The target is a nucleotide pyrophosphohydrolase from unclassified Candidatus Saccharibacteria: MSDVTDLQKRAMLLRERYNEINDRNGYARWNGQDYTSGLVGDVGDLIKIVMAKENKRSGSDIDDKLRHELGDILWSLFVIAETYNINLEQAFYQTMQELEQRLAA

The starting binder is a 119-residue nanobody: QVQLVESGGGLVQPGGSLRLSCAASGSLSIHTIMGWYRQAPGEQRESVASMTVTGTTNYADSVKGRFTISRDNAKNTVALQMNSLKPEDTAVYYCHALNLKLGDLRDYWGQGTQVTVSS

A model of the two together, with the target as the first chain:
Amino acid sequence: MSDVTDLQKRAMLLRERYNEINDRNGYARWNGQDYTSGLVGDVGDLIKIVMAKENKRSGSDIDDKLRHELGDILWSLFVIAETYNINLEQAFYQTMQELEQRLAA
Amino acid sequence: QVQLVESGGGLVQPGGSLRLSCAASGSLSIHTIMGWYRQAPGEQRESVASMTVTGTTNYADSVKGRFTISRDNAKNTVALQMNSLKPEDTAVYYCHALNLKLGDLRDYWGQGTQVTVSS
């Protein structure tokens, strides 16, 4: 079992905990559109952190925030992939192989 | 520092309609679910209706077909259209916002608005 497969499994355990929070509030569980919308927000947060690190915008604990936000984005990608039955490791390999062949031409 | 402010409550006869509105002051993350709770005297607060930023809704069984939640993301408002009101709907109605961003889980409550359904 690959390290990527282990990370995707771990991401699904955390998703289940968020489902429990929504259930307790009487709220709908997030669907694929919701997770994708959340990813857009996470990328927006990442841009702010990167700008602060490059001295474009001030912030505190920037390195910790950067590590955390990248983790959040990766988690979101795993959840979206799982929602649509995509093996993310396989998708990455297929995409990289195609691009590498094009560049070798 | 998000503040939620409800409006639109009041006294109405059975079978009537009311529209509640909730406006958020401050910035809500795209990860925020907004919704309505209610609490009748001597009862626990219960979820009534909710909507995600992309429009996924949930309703309590007791209000399905009579209540409709809507959300205006540009104005950071959520509304509850309440039709065919019954005396059992009498309660204080609270606006609720739940931020589900990983590592920043938090919620916000409005002050509540009274809805009274009586002849």

The site spans a target loop (G26 to N31, including the aromatic Y27 and W30) and neighboring helices bearing the acidic D34, D42, D45, E69 and D72. Numbering is sequential along each chain and follows no antibody scheme. All structures and outcomes are computed predictions, with no binding measured.

The first step is L102->M in CDR3, where leucine lies against target L14, Y18 and D72. Predicted binding remains comparable, so the starting design stays the current lead. Methionine exchanges target Y18 for W75, and binder L100 also loses Y18, apparently an even trade.

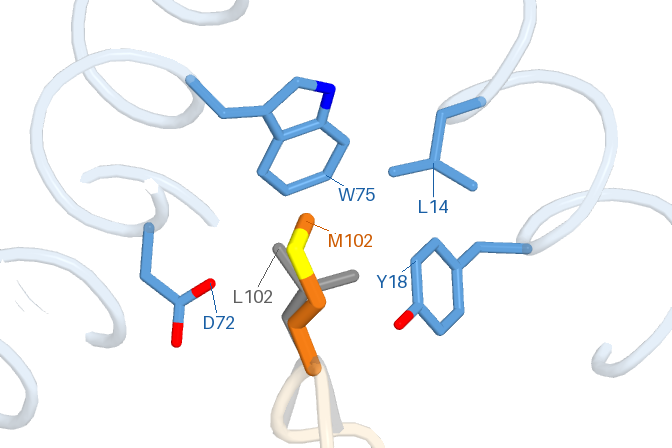
L102->M near target L14, Y18, D72 and W75, with the old side chain gray, the new one orange and target residues blue. Dashes in these pictures mark polar contacts in a single prediction; the text counts only contacts that most of the models share.

T52->I/L98->T replaces a CDR2 hydrogen bond partner of target D34 and a CDR3 leucine resting on target Y27. The pair sharply reduces modelled binding and is dropped. No reliable complex emerges; losing either the hydroxyl or the nonpolar cover on the ring could be responsible.

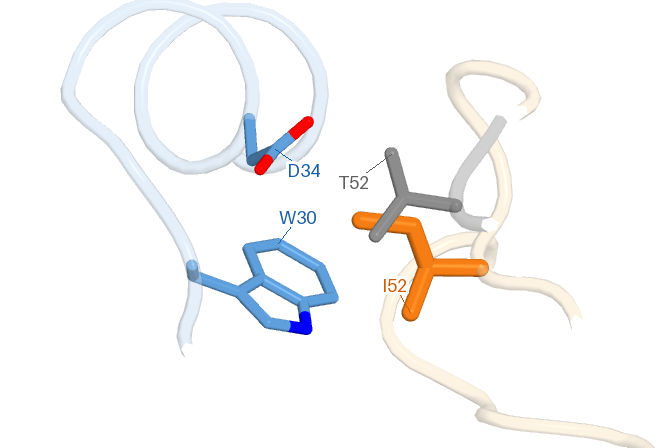
T52->I beside target W30 and D34.

T54->L changes a CDR2 threonine that touches target Q33 and hydrogen bonds to D34. Calculations indicate a neutral effect on complex formation, and threonine stays. Leucine contacts target Q33 and S37, which may offset the lost bond.

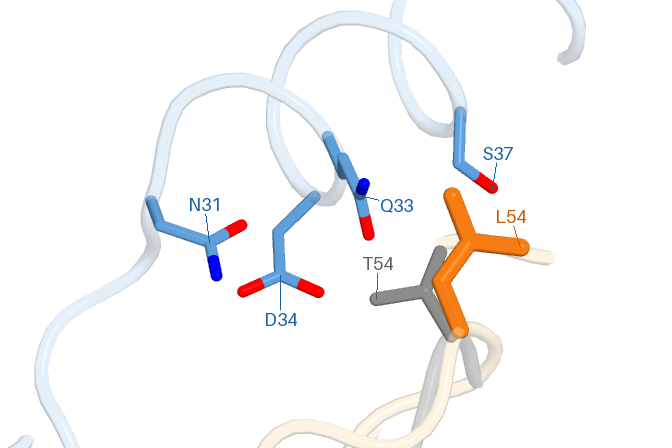
T54->L with target Q33, D34 and S37.

H96->V replaces a CDR3 histidine that both lies against target Y27 and hydrogen bonds to it. Predicted binding deteriorates greatly, so histidine stays. The variant has no dependable placement, plausibly because valine is short and its side chain cannot hydrogen bond.

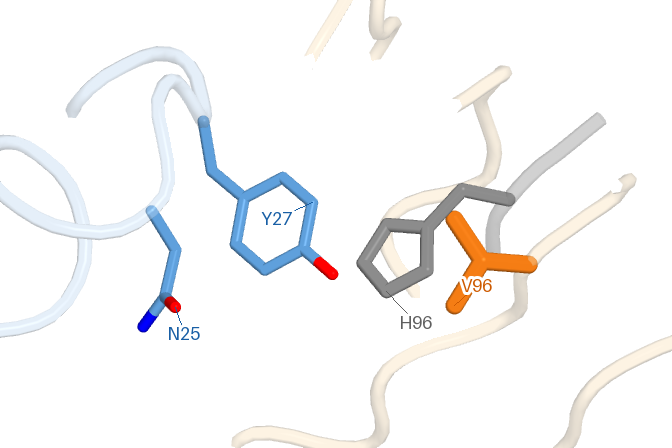
H96->V near target N25 and Y27.

I30->Y/T56->N alters a CDR1 contact with target S37 and CDR2 hydrogen bonds to target N31 and D34. The pair boosts computed binding and gives the new lead. Tyrosine extends to target V40 and G41, while asparagine keeps D34 and exchanges N31 for the R29 backbone. Broader helix coverage or the backbone bond could account for the gain.

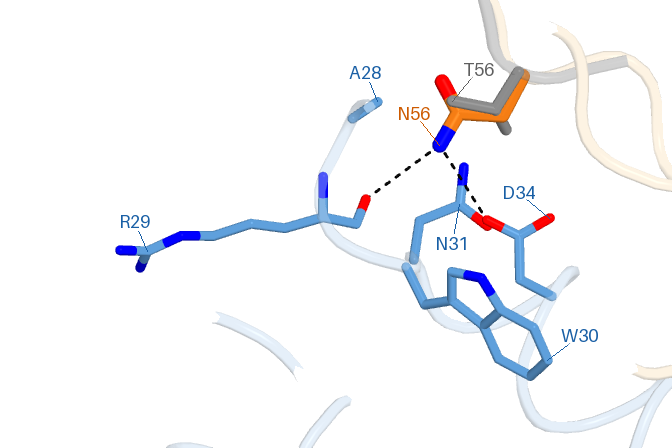
T56->N with target R29, N31 and D34.

T54->N/L98->K changes the threonine at target Q33 and D34 and the leucine on target Y27. Calculations strongly disfavor this complex, and the current lead stands. No trustworthy structure results. Both variants lacking binder L98 fare badly, suggesting that Y27 needs a hydrophobic neighbor, though neither isolates that substitution.

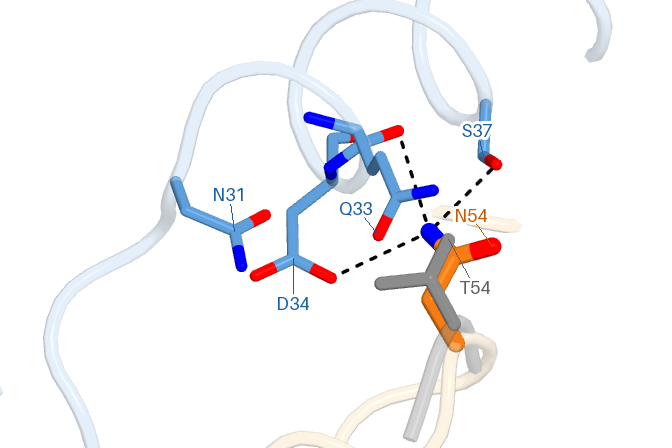
T54->N beside target Q33, D34 and S37.

I33->V/T54->Q/N56->K shortens a CDR1 residue touching target Y27 and W30 and replaces hydrogen bond partners of target D34. Predicted binding deteriorates, and the set is discarded. Valine keeps the aromatic contacts, glutamine turns to target S37, and lysine meets target A28 and the R29 backbone. Neither binder position 54 nor 56 now bonds to D34, a possible cause.

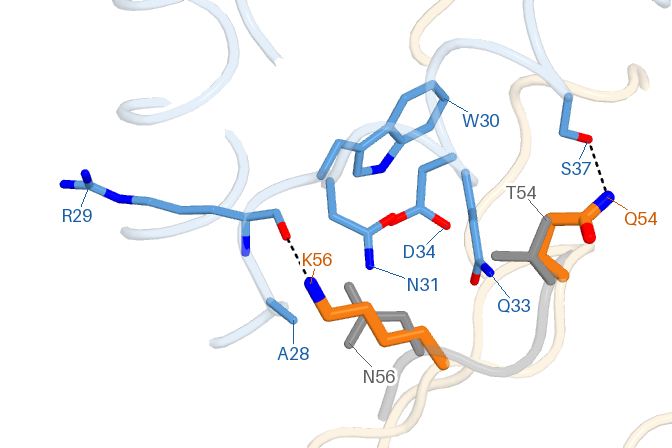
N56->K and T54->Q with target A28, R29, D34 and S37.

N56->R/N58->Q replaces CDR2 asparagines, the first bonded to target D34 and the R29 backbone, the second to the G26 backbone beside Y27 and A28. The pair leaves modelled binding essentially unaltered and is not adopted. Arginine forms a salt bridge with target D34, but glutamine retains only A28 and binder H31 loses target G41, so gains and losses may cancel.

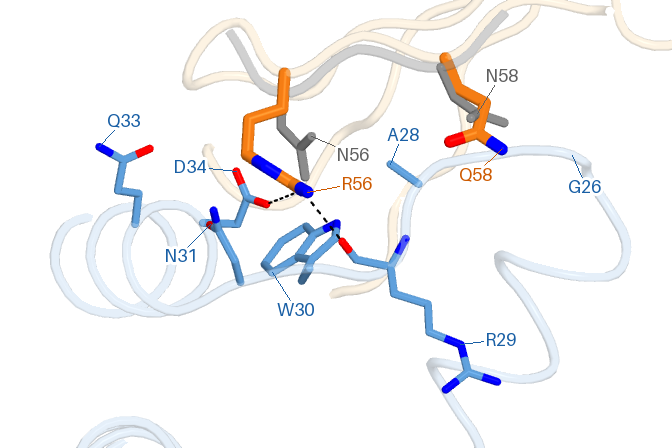
N56->R and N58->Q with target G26, A28, R29 and D34.

I33->T puts a smaller, polar residue where isoleucine touches target Y27 and W30. Calculations indicate that it favors complex formation, and it joins the current lead. Threonine keeps only Y27, while binder L100 gains target I21 and binder Y30 loses target S37. These contacts do not clearly explain the improvement.

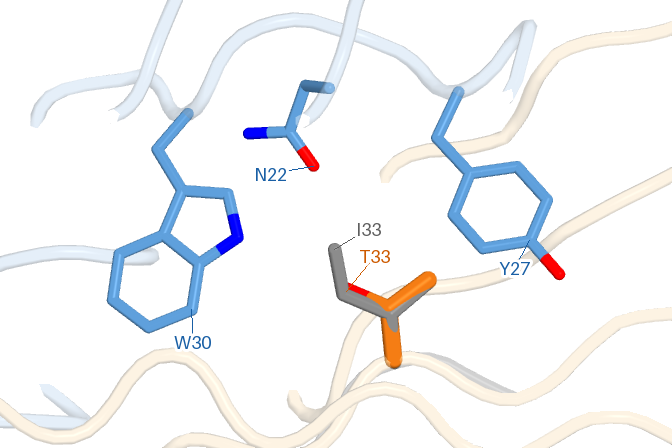
I33->T near target N22, Y27 and W30.

Y30->Q/S50->G/L102->N changes residues resting on target V40 and G41, on Y27, and on L14 and W75, respectively. Predicted binding improves, and all three are carried forward. Glutamine hydrogen bonds to target S37, glycine only grazes Y27, and asparagine bonds to Y18 and D72 and, through its backbone, to H68. The new polar contacts may outweigh losses elsewhere, including the bond from binder N56 to target D34, but no single substitution can be credited.

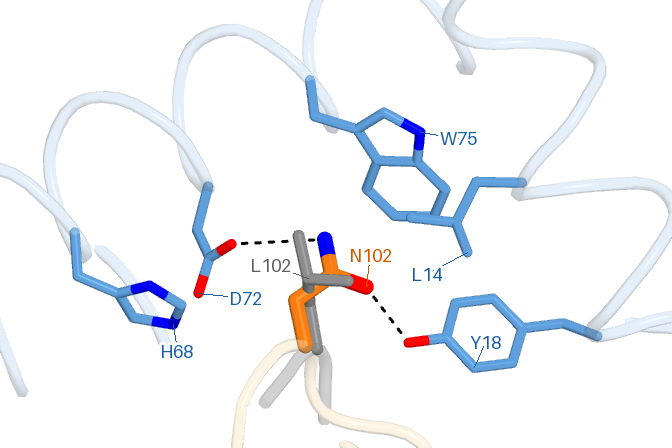
L102->N with target Y18, H68 and D72.

N56->R/N102->L replaces one asparagine at target A28 and R29 and another at Y18, H68 and D72. Computed binding hardly changes, and both asparagines stay. Arginine again pairs with target D34, and leucine lies against L14, D72 and W75. The salt bridge may only repay the cost of removing water from its charges.

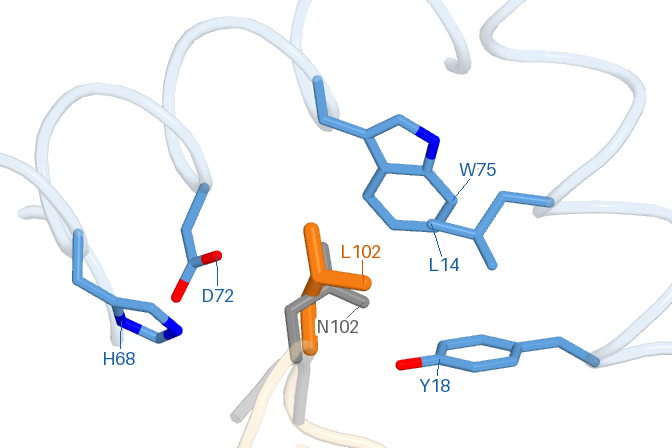
N102->L with target L14, Y18, D72 and W75.

N102->L alone removes the side-chain hydrogen bonds to target Y18 and D72. Calculations indicate a neutral effect, leaving the current lead in place. Leucine contacts target L14, Y18 and D72, with a backbone bond to Y18. Packing seems to serve as well as polar bonding here, so the earlier gain may owe more to binder Q30 or G50.

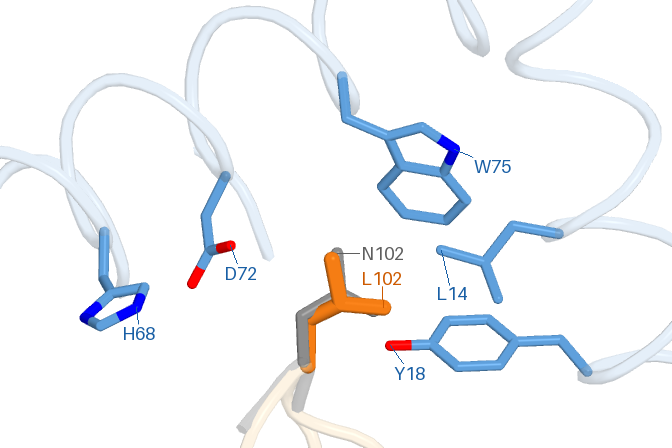
N102->L beside target L14, Y18, H68 and D72.

V53->A/G103->S/L105->T changes a valine grazing target D34 and S37, a glycine grazing H68, and a leucine lying on Y18 and I21. Predicted binding remains comparable, and none is kept. The new residues make little or no contact, while other contacts shift in both directions, suggesting that these positions are peripheral.

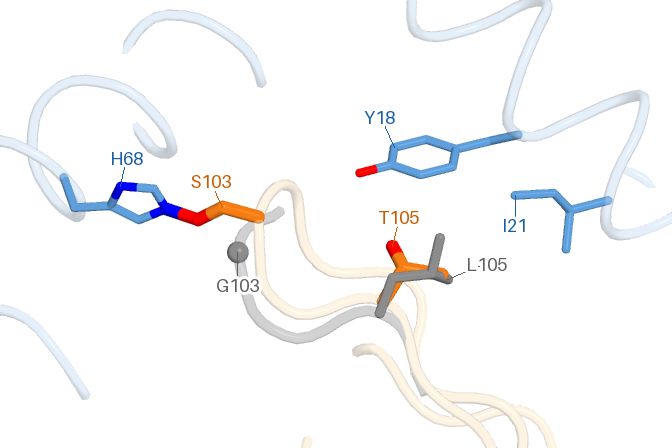
L105->T and G103->S with target Y18, I21 and H68.

T54->N/K101->E/N102->T alters a partner of target D34, a CDR3 lysine salt-bridged to target D42, D45 and E69, and a partner of target Y18 and D72. The set reduces modelled binding and is dropped. Glutamate faces the same acids, making repulsion the likely cause. However, binder N54 and T102 also lack the hydrogen bonds to target D34 and D72, and CDR1 loses those to S37 and G38.

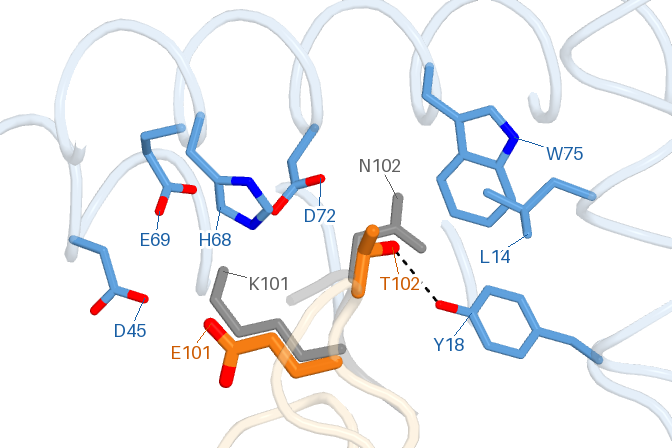
N102->T and K101->E with target Y18, D45, E69 and D72.

G50->A/N56->P/H96->N changes a glycine skimming target Y27, an asparagine bonded to the target R29 backbone, and the histidine holding Y27. Calculations strongly disfavor complex formation, and the current lead stands. No contacts can be assigned reliably. Losing binder H96 may suffice, given the valine result, although proline could also distort CDR2.

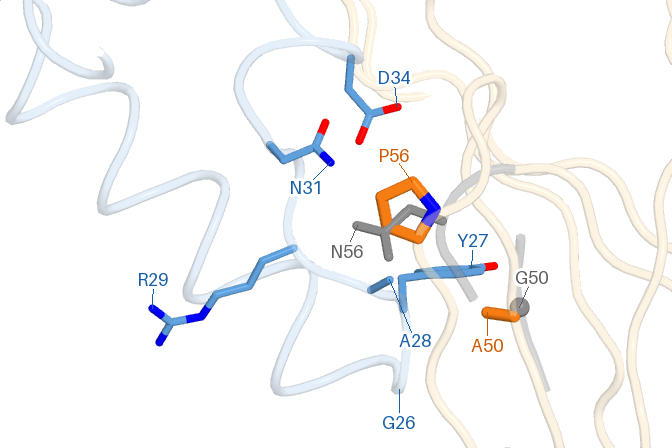
N56->P and G50->A near target Y27, A28 and R29.

N56->T restores the starting residue where asparagine touches target A28 and bonds to the R29 backbone. Expected binding remains comparable, and asparagine stays. Threonine keeps target A28 and bonds to N31 instead, apparently an equivalent arrangement.

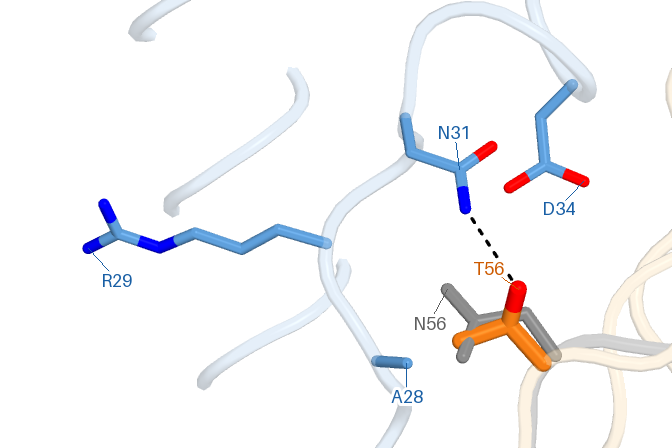
N56->T with target A28, R29 and N31.

N102->K/G103->Q replaces the asparagine bonded to target Y18 and D72 and the glycine near target H68. The pair does not appreciably alter predicted binding and is not retained. Lysine forms a salt bridge with target D72 and touches L14 and W75, while glutamine rests on H68. These contacts may simply replace the lost hydrogen bonds.

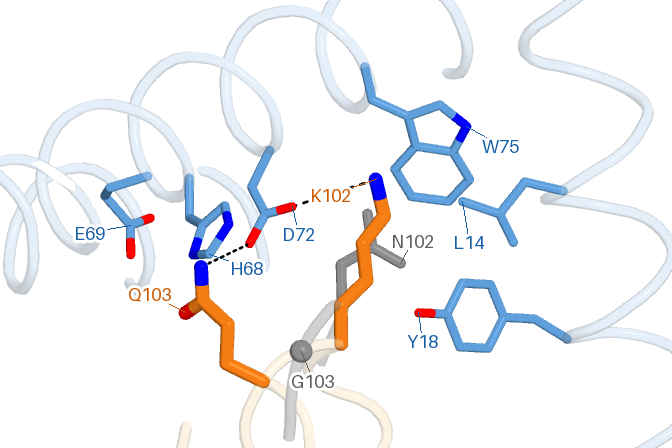
N102->K and G103->Q with target L14, H68, D72 and W75.

T52->Y/T54->N replaces the threonines that hydrogen bond to target D34. Calculations indicate that this strongly disfavors complex formation, and it is discarded. No reliable arrangement is found. Binder N54 appears in an earlier variant that still docks, so suspicion falls on the bulky tyrosine, though it is not tested alone.

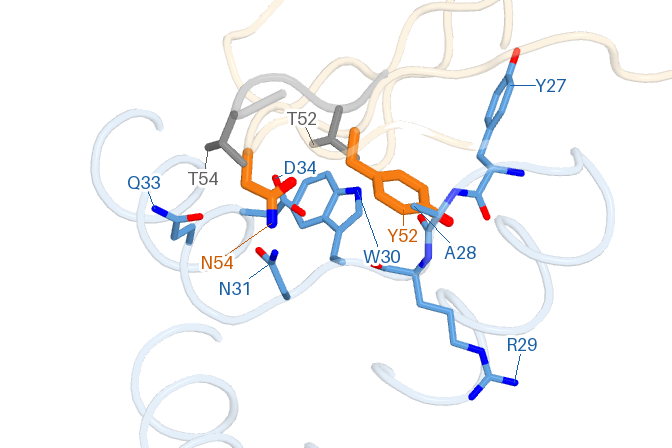
T52->Y/T54->N laid onto the earlier design's pose, near target W30, N31, Q33 and D34.

The best design carries I30->Q/I33->T/S50->G/T56->N/L102->N and is predicted to bind far better than the start, with a confidently modelled interface: QVQLVESGGGLVQPGGSLRLSCAASGSLSQHTTMGWYRQAPGEQRESVAGMTVTGNTNYADSVKGRFTISRDNAKNTVALQMNSLKPEDTAVYYCHALNLKNGDLRDYWGQGTQVTVSS

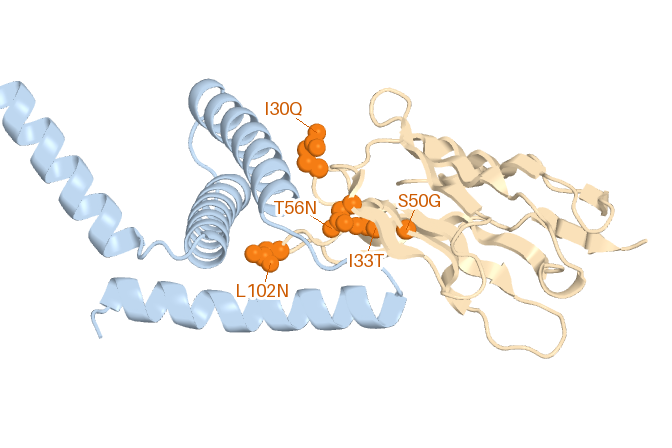
The whole final complex, with the target pale blue, the binder pale orange and side chains that differ from the start as orange spheres.

The predictions favor a binder that holds target Y27 with H96, able both to pack and to hydrogen bond, and probably with a hydrophobic L98. They also appear to favor a small hydroxyl-bearing T52 at target D34 and a positive K101 facing target D42, D45 and E69. Of these, only H96 is tested in isolation. Threonine is preferred over isoleucine at binder position 33, while Q30 and G50 are supported only as part of a set. Binder position 102 accepts polar or nonpolar side chains, and position 56 accepts asparagine, threonine or arginine. The predictions argue against replacing H96 and, less certainly, against larger residues at 52, polar or charged ones at 98, an acid at 101, and giving up the bonds from 54 and 56 to target D34 together.